# Nanobody edits against an alanine–tRNA ligase

The target is alanine–tRNA ligase from an Actinomycetes bacterium.

Target sequence: MKAKGRNRPEIPVVMFGTLIADGKVSAIATANEKAIELGVGANLMLQAALAFLDGRGGGKPDMAQGGGSNVNGVDDAIAAVKALIATKAAN

Starting nanobody, numbered sequentially along the chain: QVQLQESGGGLVQAGGSLRLSCAASGNTSGVLANGWYRQAPGKEREFVAGIVLDFTRSADSVKGRFTISRDNAKNTVYLQMNSLKPEDTAVYYCAAYSLDSGESYWGQGTQVTVSS

Structure prediction before any mutation:
């Protein structure tokens, strides 16, 4: 039997999603432990998004959710989350 | 625990400019993002502009005319409004989004009135 020094290297994984229904947007973010260690938590992603959604919400570093009324802001919110991740990952 | 105070509103002629300021006080170290929203009489509040770190975006209706910026040393967010039109008449609200509290905070609003 071989002893593996790398059986499944932990990689940072995040998810950010939105749903538009009835003139409102819902948002959910998740982050695994490695992503949180790198400074990218779900609560961080959500708060960045809410600035563009006229939104409210919150949660913990592993999961956060919220919603807002500015459905036209979804593309901007996603772009803001991507920009935030890129900034945090470079550090 | 963040208090926001808007200033710089007023009456201005169409084509003019105003700069709105939003001074933050209290526990501001966790503020990640800021926004400006506006509400005209009889209308729903609408997004004007937002900022996260160096990323900024303005609503299509004001793109090219309004610019959001932030001075972290002064804990102040600005909205530079150029080429103002009567349809920009509204109460303008600033917002702050904080990681530390998980809360959003809003100012009391400042009136902008654009006349012909």
């Amino acid at each position: 039997m071989k002893a593996k020094g790398r059986n499944r290297p932990e990689i940072p994984v995040v998810m950010f999603g939105t749903l538009i229904a009835d003139g409102k947007v819902s948002a959910i973010a998740t982050a695994n432990e490695k992503a949180i260690e790198l400074g990218v938590g779900a609560n961080l992603m959500l708060q960045a998004a809410l600035a563009f959604l006229d939104g409210r919400g919150g949660g913990k570093p592993d999961m956060a959710q919220g919603g807002g009324s500015n459905v036209n802001g979804v593309d901007d919110a996603i772009a803001a989350v991507k920009a935030l991740i890129a900034t945090k990952a470079a550090n | 625990q963040v208090q926001l105070q808007e200033s710089g509103g007023g009456l201005v002629q169409a084509g003019g400019s105003l700069r709105l300021s939003c001074a933050a006080s209290g526990n501001t170290s966790g503020v990640l993002a800021n926004g400006w929203y506006r509400q005209a009489p009889g209308k729903e509040r609408e997004f004007v502009a937002g900022i996260v770190l160096d990323f900024t975006r303005s609503a299509d209706s004001v793109k090219g005319r309004f610019t959001i910026s932030r001075d972290n040393a002064k804990n102040t967010v600005y909205l530079q409004m150029n080429s103002l039109k009567p349809e920009d008449t509204a109460v303008y609200y600033c917002a702050a989004y904080s990681l530390d509290s998980g809360e959003s905070y809003w100012g009391q609003g400042t009136q902008v009135t654009v006349s012909s």

All structures and binding outcomes here come from computation, and none has been measured.

## CDR1 and CDR3 near target Q47

The first candidate, A33F/S104Q, decreases predicted affinity sharply and is set aside. Binder A33 in CDR1 only grazes target Q47, A48 and A51, while S104 in CDR3 brushes the target strand at G55 and R56. Both replacements are larger, and the variant has no reliable pose. Crowding is plausible, but either edit could be responsible.

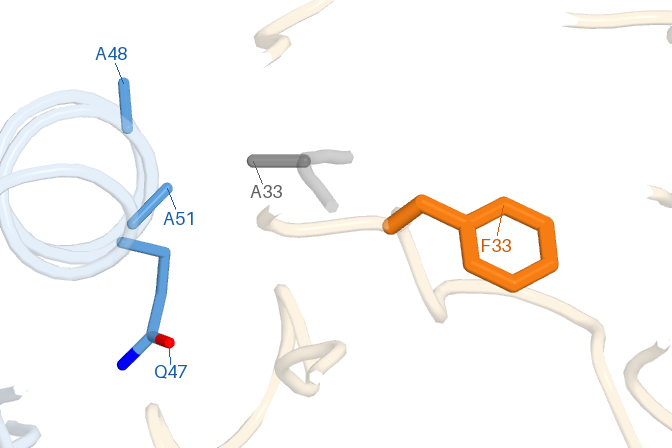
A33F laid onto the earlier pose beside target Q47, A48 and A51, with the old side chain gray, the new one orange and target residues blue. In every panel, a dashed line is a polar contact in that particular model; the text follows the consensus of the predictions, so the two can differ.

G102D, also made on the starting design, brings a large decrease in predicted affinity. The CDR3 glycine lies lightly against target Q47 and G57, and with aspartate the binder cannot be placed with confidence. A short side chain holding its charge close to the backbone may fit poorly here.

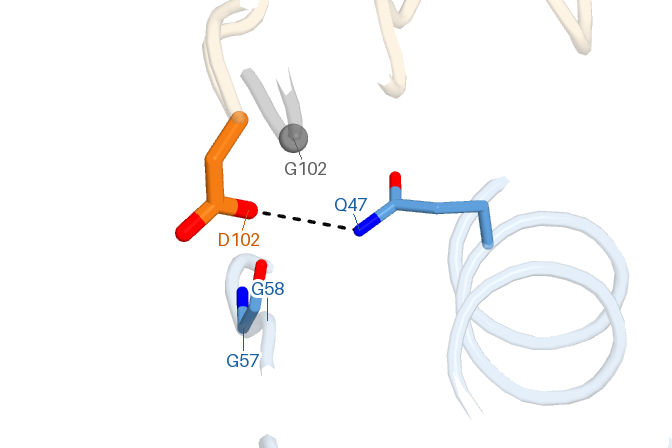
G102D with target Q47, G57 and G58.

## CDR2 and the target's C-terminal helix

With F55Y, predicted affinity increases, and this becomes the best design so far. The CDR2 phenylalanine packs against target F52, A79, A80 and A83. Tyrosine keeps F52 and A79, gives up the other two, and both touches and hydrogen-bonds to target D76. Its hydroxyl suits a carboxylate at the edge of a nonpolar patch. The gain may also reflect wider adjustments, since binder F47, V52 and L53 pick up target N70, A80 and A83, respectively.

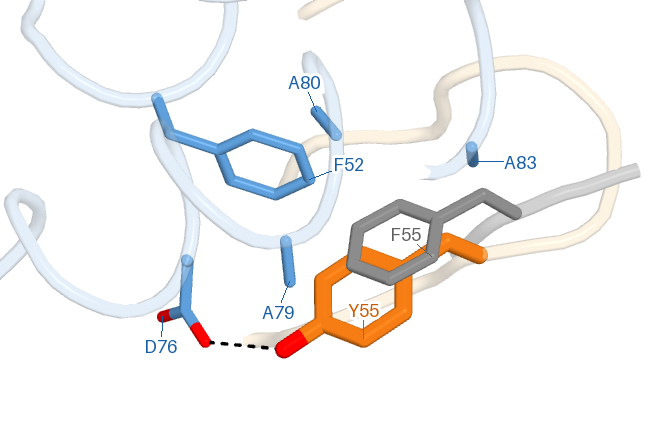
F55Y with target F52, D76, A79, A80 and A83.

## CDR3 between helix and strand

Predicted affinity decreases when G102E/E103P is added, so the pair is dropped. In the best design so far, the backbone of binder G102 hydrogen-bonds to target Q47, which E103 only skims. Afterwards E102 has no lasting contact, and P103 rests on target R56 and G57. The pose shifts, and binder Y55 loses its bond to target D76. The lost bonds may outweigh the new packing, though the two edits cannot be separated.

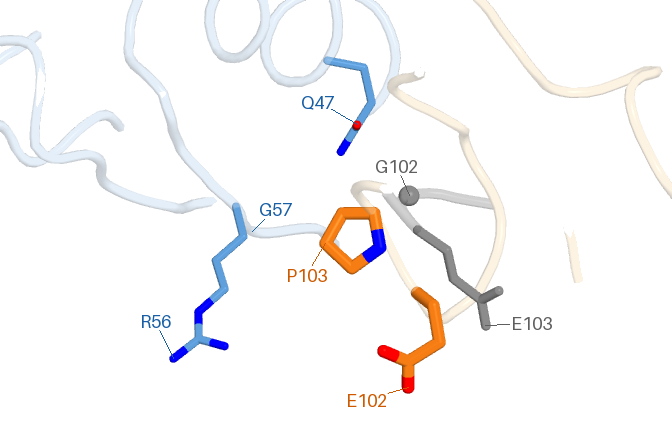
G102E/E103P with target Q47, R56 and G57, the old binder laid onto the new pose.

L99Y/E103F decreases predicted affinity and is not kept. Binder L99 in CDR3 lies against target Q47, A48 and L84, with a backbone hydrogen bond to target K88. Tyrosine contacts only target L44 and Q47, while F103 hardly reaches Q47, like the glutamate before it. The rings seem to add bulk without replacing the lost hold on the C-terminal helix.

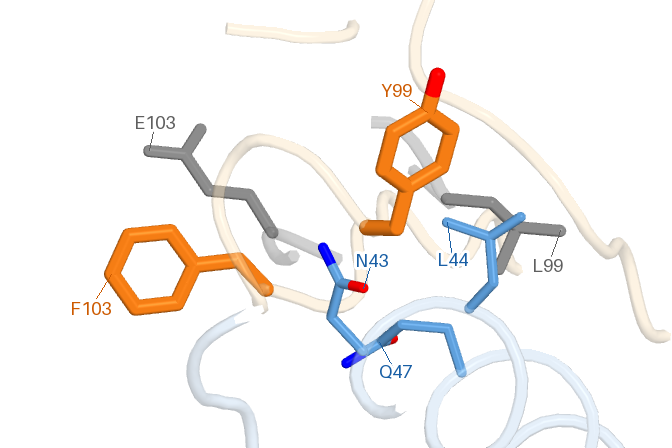
L99Y/E103F with target N43, L44 and Q47, the old binder laid onto the new pose.

The next candidate is S98T, and predicted affinity decreases steeply. Binder S98 makes glancing contact with target L44 and Q47, and threonine with Q47 alone. Yet the pose moves: binder L32 settles onto target L44, Q47 and A48, while Y55 leaves target D76. Branching next to the backbone might disturb CDR3, but the local contacts do not explain so large a loss. The serine stays.

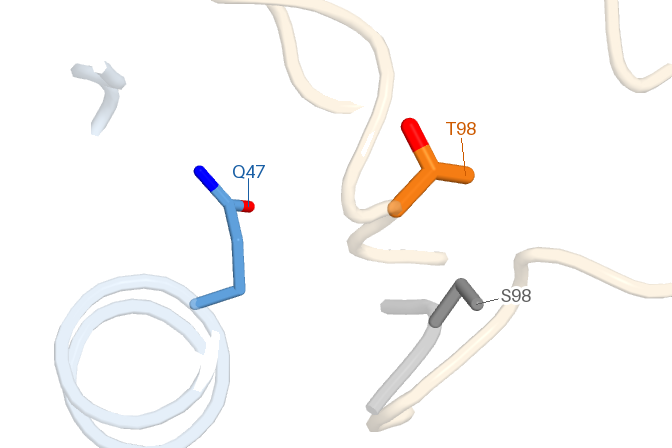
S98T beside target Q47.

## CDR3 and CDR1 on the helix from N43 to L53

For Y97M/D100Y, the decrease in predicted affinity is large, and F55Y remains the only edit carried forward. Binder Y97 covers target Q47, L50 and A51, and D100 forms a salt bridge with target K88. The variant yields no trustworthy pose. It exchanges a rigid ring for a flexible chain and removes a charge pair, and either change could matter.

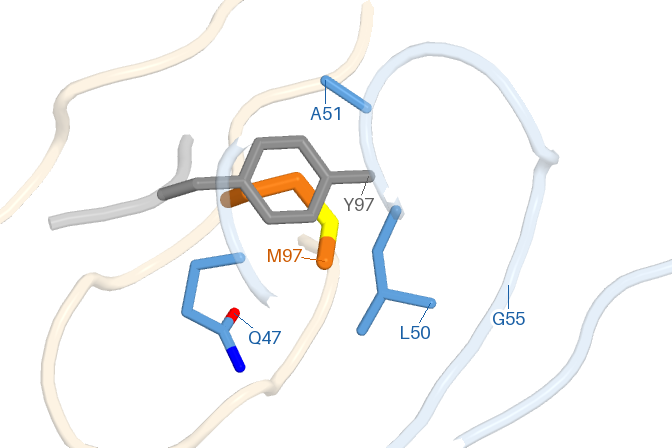
Y97M with target Q47, L50, A51 and G55.

L32I/Y97W increases predicted affinity and becomes the best design so far. Binder L32 in CDR1 has no persistent contact going in, whereas isoleucine packs against target L44, Q47 and A48. Tryptophan keeps the tyrosine's contacts with target L50 and A51 and adds a hydrogen bond to the backbone of target G55. An indole suits this junction, offering a broad face to the helix and an NH to the strand. The pose shifts too, and framework Y37 regains a bond to the backbone of target D54. Neither edit can be credited alone.

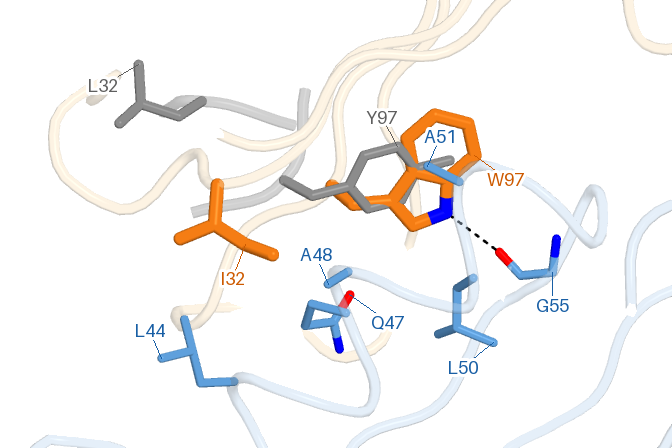
L32I/Y97W with target L44, Q47, A48, L50, A51 and G55.

## The strand from G55 to G58

Adding G102E/S104A increases predicted affinity, and both edits are carried forward. In the current pose, binder G102 already shares a backbone-to-backbone hydrogen bond with target G57. Glutamate preserves it and packs against target G57 and G58, whose lack of side chains leaves a flat, exposed surface. Alanine at 104 gives up the serine's faint contact with target G55 and R56. The added packing is a plausible contributor. G102E fared differently before, but with another partner edit and another pose.

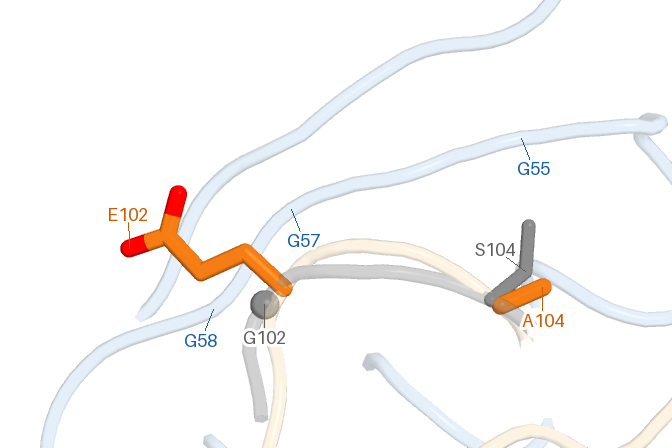
G102E/S104A with target G55, G57 and G58.

E102Q leaves predicted affinity essentially unchanged, so glutamate stays. Glutamine keeps the backbone bond and the packing on target G57, losing only G58. The negative charge at this binder position therefore appears dispensable.

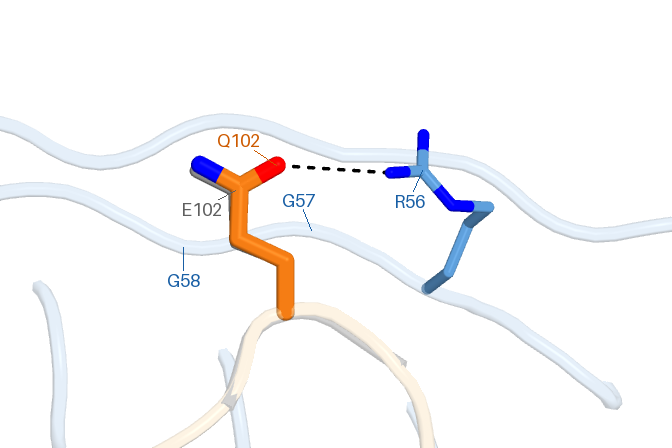
E102Q with target R56, G57 and G58.

With W97R/L99I, predicted affinity decreases, and the pair is discarded. Arginine retains tryptophan's packing on target Q47, L50 and A51 and its bond to the G55 backbone, and adds hydrogen bonds to Q47 and the L50 backbone. Isoleucine touches target N43 and L44, just as leucine now does. The contacts alone do not explain the decrease. Burying and immobilizing a charged, flexible chain may cost more than the bonds repay, or the branched isoleucine may strain the loop.

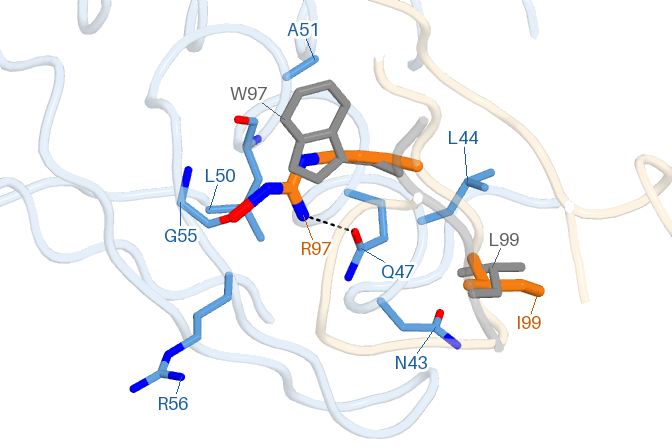
W97R/L99I with target N43, L44, Q47, L50, A51, G55 and R56.

## The patch around target F52, and the CDR3 edge

V52Y/Y55L makes no appreciable difference to predicted affinity and is not adopted. Binder V52 in CDR2 sits on target A48 and F52, while tyrosine there trades F52 for A80, A83 and L84. Leucine at 55 keeps target F52, A79 and A83 but loses A80. Binder L53 also lets go of target L84, so the packing looks redistributed with little net gain.

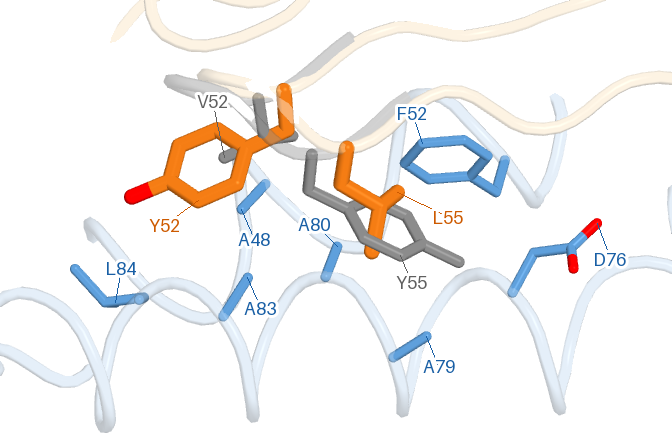
V52Y/Y55L with target A48, F52, D76, A79, A80, A83 and L84.

Predicted affinity holds steady with V52A/E103P, and the best design so far stands. Alanine keeps target A48 but no longer reaches F52. Proline still packs on target R56 but cannot form the salt bridge that binder E103 now makes with it. Meanwhile binder Y55 recovers its bond to target D76. Either the lost contacts matter little or that bond compensates.

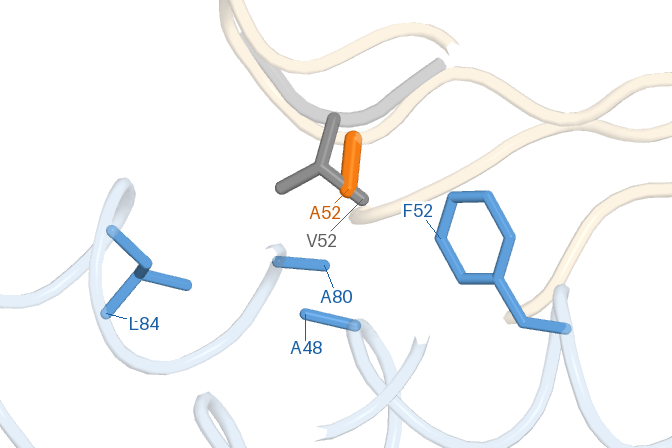
V52A with target A48, F52, A80 and L84.

The candidate Y55F/S101G has about the same predicted affinity and is left aside. Both rings pack against target F52, A79, A80 and A83, and binder 101 grazes target Q47 and G57 as either serine or glycine. Y55 is not bonded to target D76 in the best design so far, which may be why its hydroxyl now seems expendable.

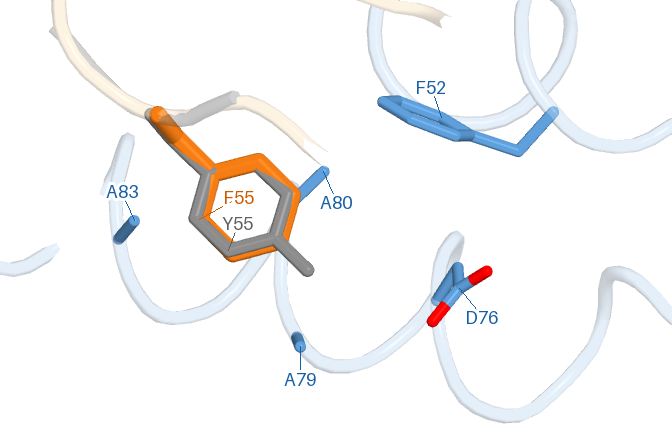
Y55F with target F52, D76, A79, A80 and A83.

Y55L alone also leaves predicted affinity about level, and tyrosine is retained. Leucine covers target A79, A80 and A83 but loses F52, against which binder R57 now packs. In this pose, nonpolar coverage seems sufficient without an aromatic ring.

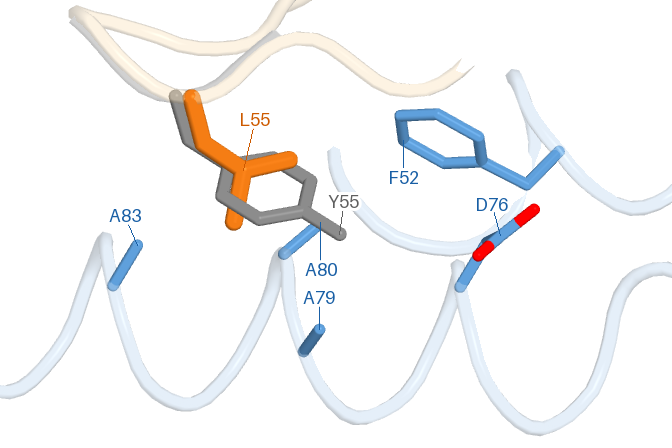
Y55L with target F52, D76, A79, A80 and A83.

## The base of CDR3

W97F/S98D decreases predicted affinity greatly and is not kept. Binder W97 lies on target Q47, L50 and A51 and bonds to the G55 backbone, while S98 just reaches Q47. No dependable pose emerges for the variant. Phenylalanine cannot donate that hydrogen bond, and aspartate brings charge to a position where even threonine was costly, so either could contribute.

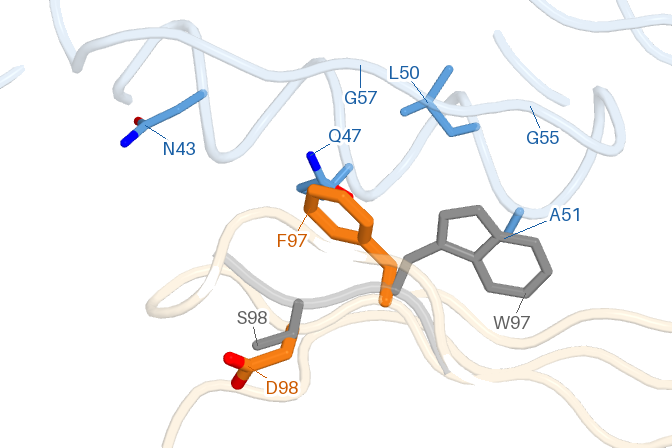
W97F/S98D laid onto the earlier pose, with target N43, Q47, L50, A51, G55 and G57.

## The resulting interface

The best design overall carries L32I/F55Y/Y97W/G102E/S104A. Its predicted affinity is far higher than the starting nanobody's, and its interface is modelled with confidence.

Final sequence: QVQLQESGGGLVQAGGSLRLSCAASGNTSGVIANGWYRQAPGKEREFVAGIVLDYTRSADSVKGRFTISRDNAKNTVYLQMNSLKPEDTAVYYCAAWSLDSEEAYWGQGTQVTVSS

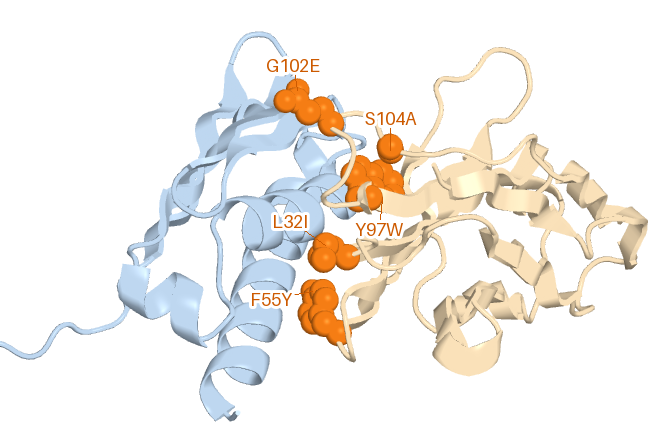
The final complex, with the target pale blue, the binder pale orange and side chains that differ from the start as orange spheres.

The predictions favor nonpolar coverage of the target's two helices. On the first, binder I32 and L99 cover the stretch from target N43 to A48, and W97 spans Q47, L50 and A51 while bonding to the G55 backbone. Binder F47, V52, L53 and Y55 cover target F52 and the second helix from A79 to T87. This patch is more forgiving, accepting tyrosine, phenylalanine or leucine at binder 55.

Along the target strand, the predictions favor a backbone bond from binder 102 to G57, with glutamate or glutamine lying against it. Polar contacts complete the interface: binder Y37 and R45 meet target D54, and binder R57 pairs with target D76, though these residues were never varied. The salt bridge from binder E103 to target R56 appears optional.

The predictions argue against changing the small serine at binder 98 and, at least in the starting design, against aspartate at 102. Less certainly, because the edits came in pairs, they disfavor bulk at 33 or 104, tyrosine at 99 or 100, and methionine, arginine or phenylalanine at 97.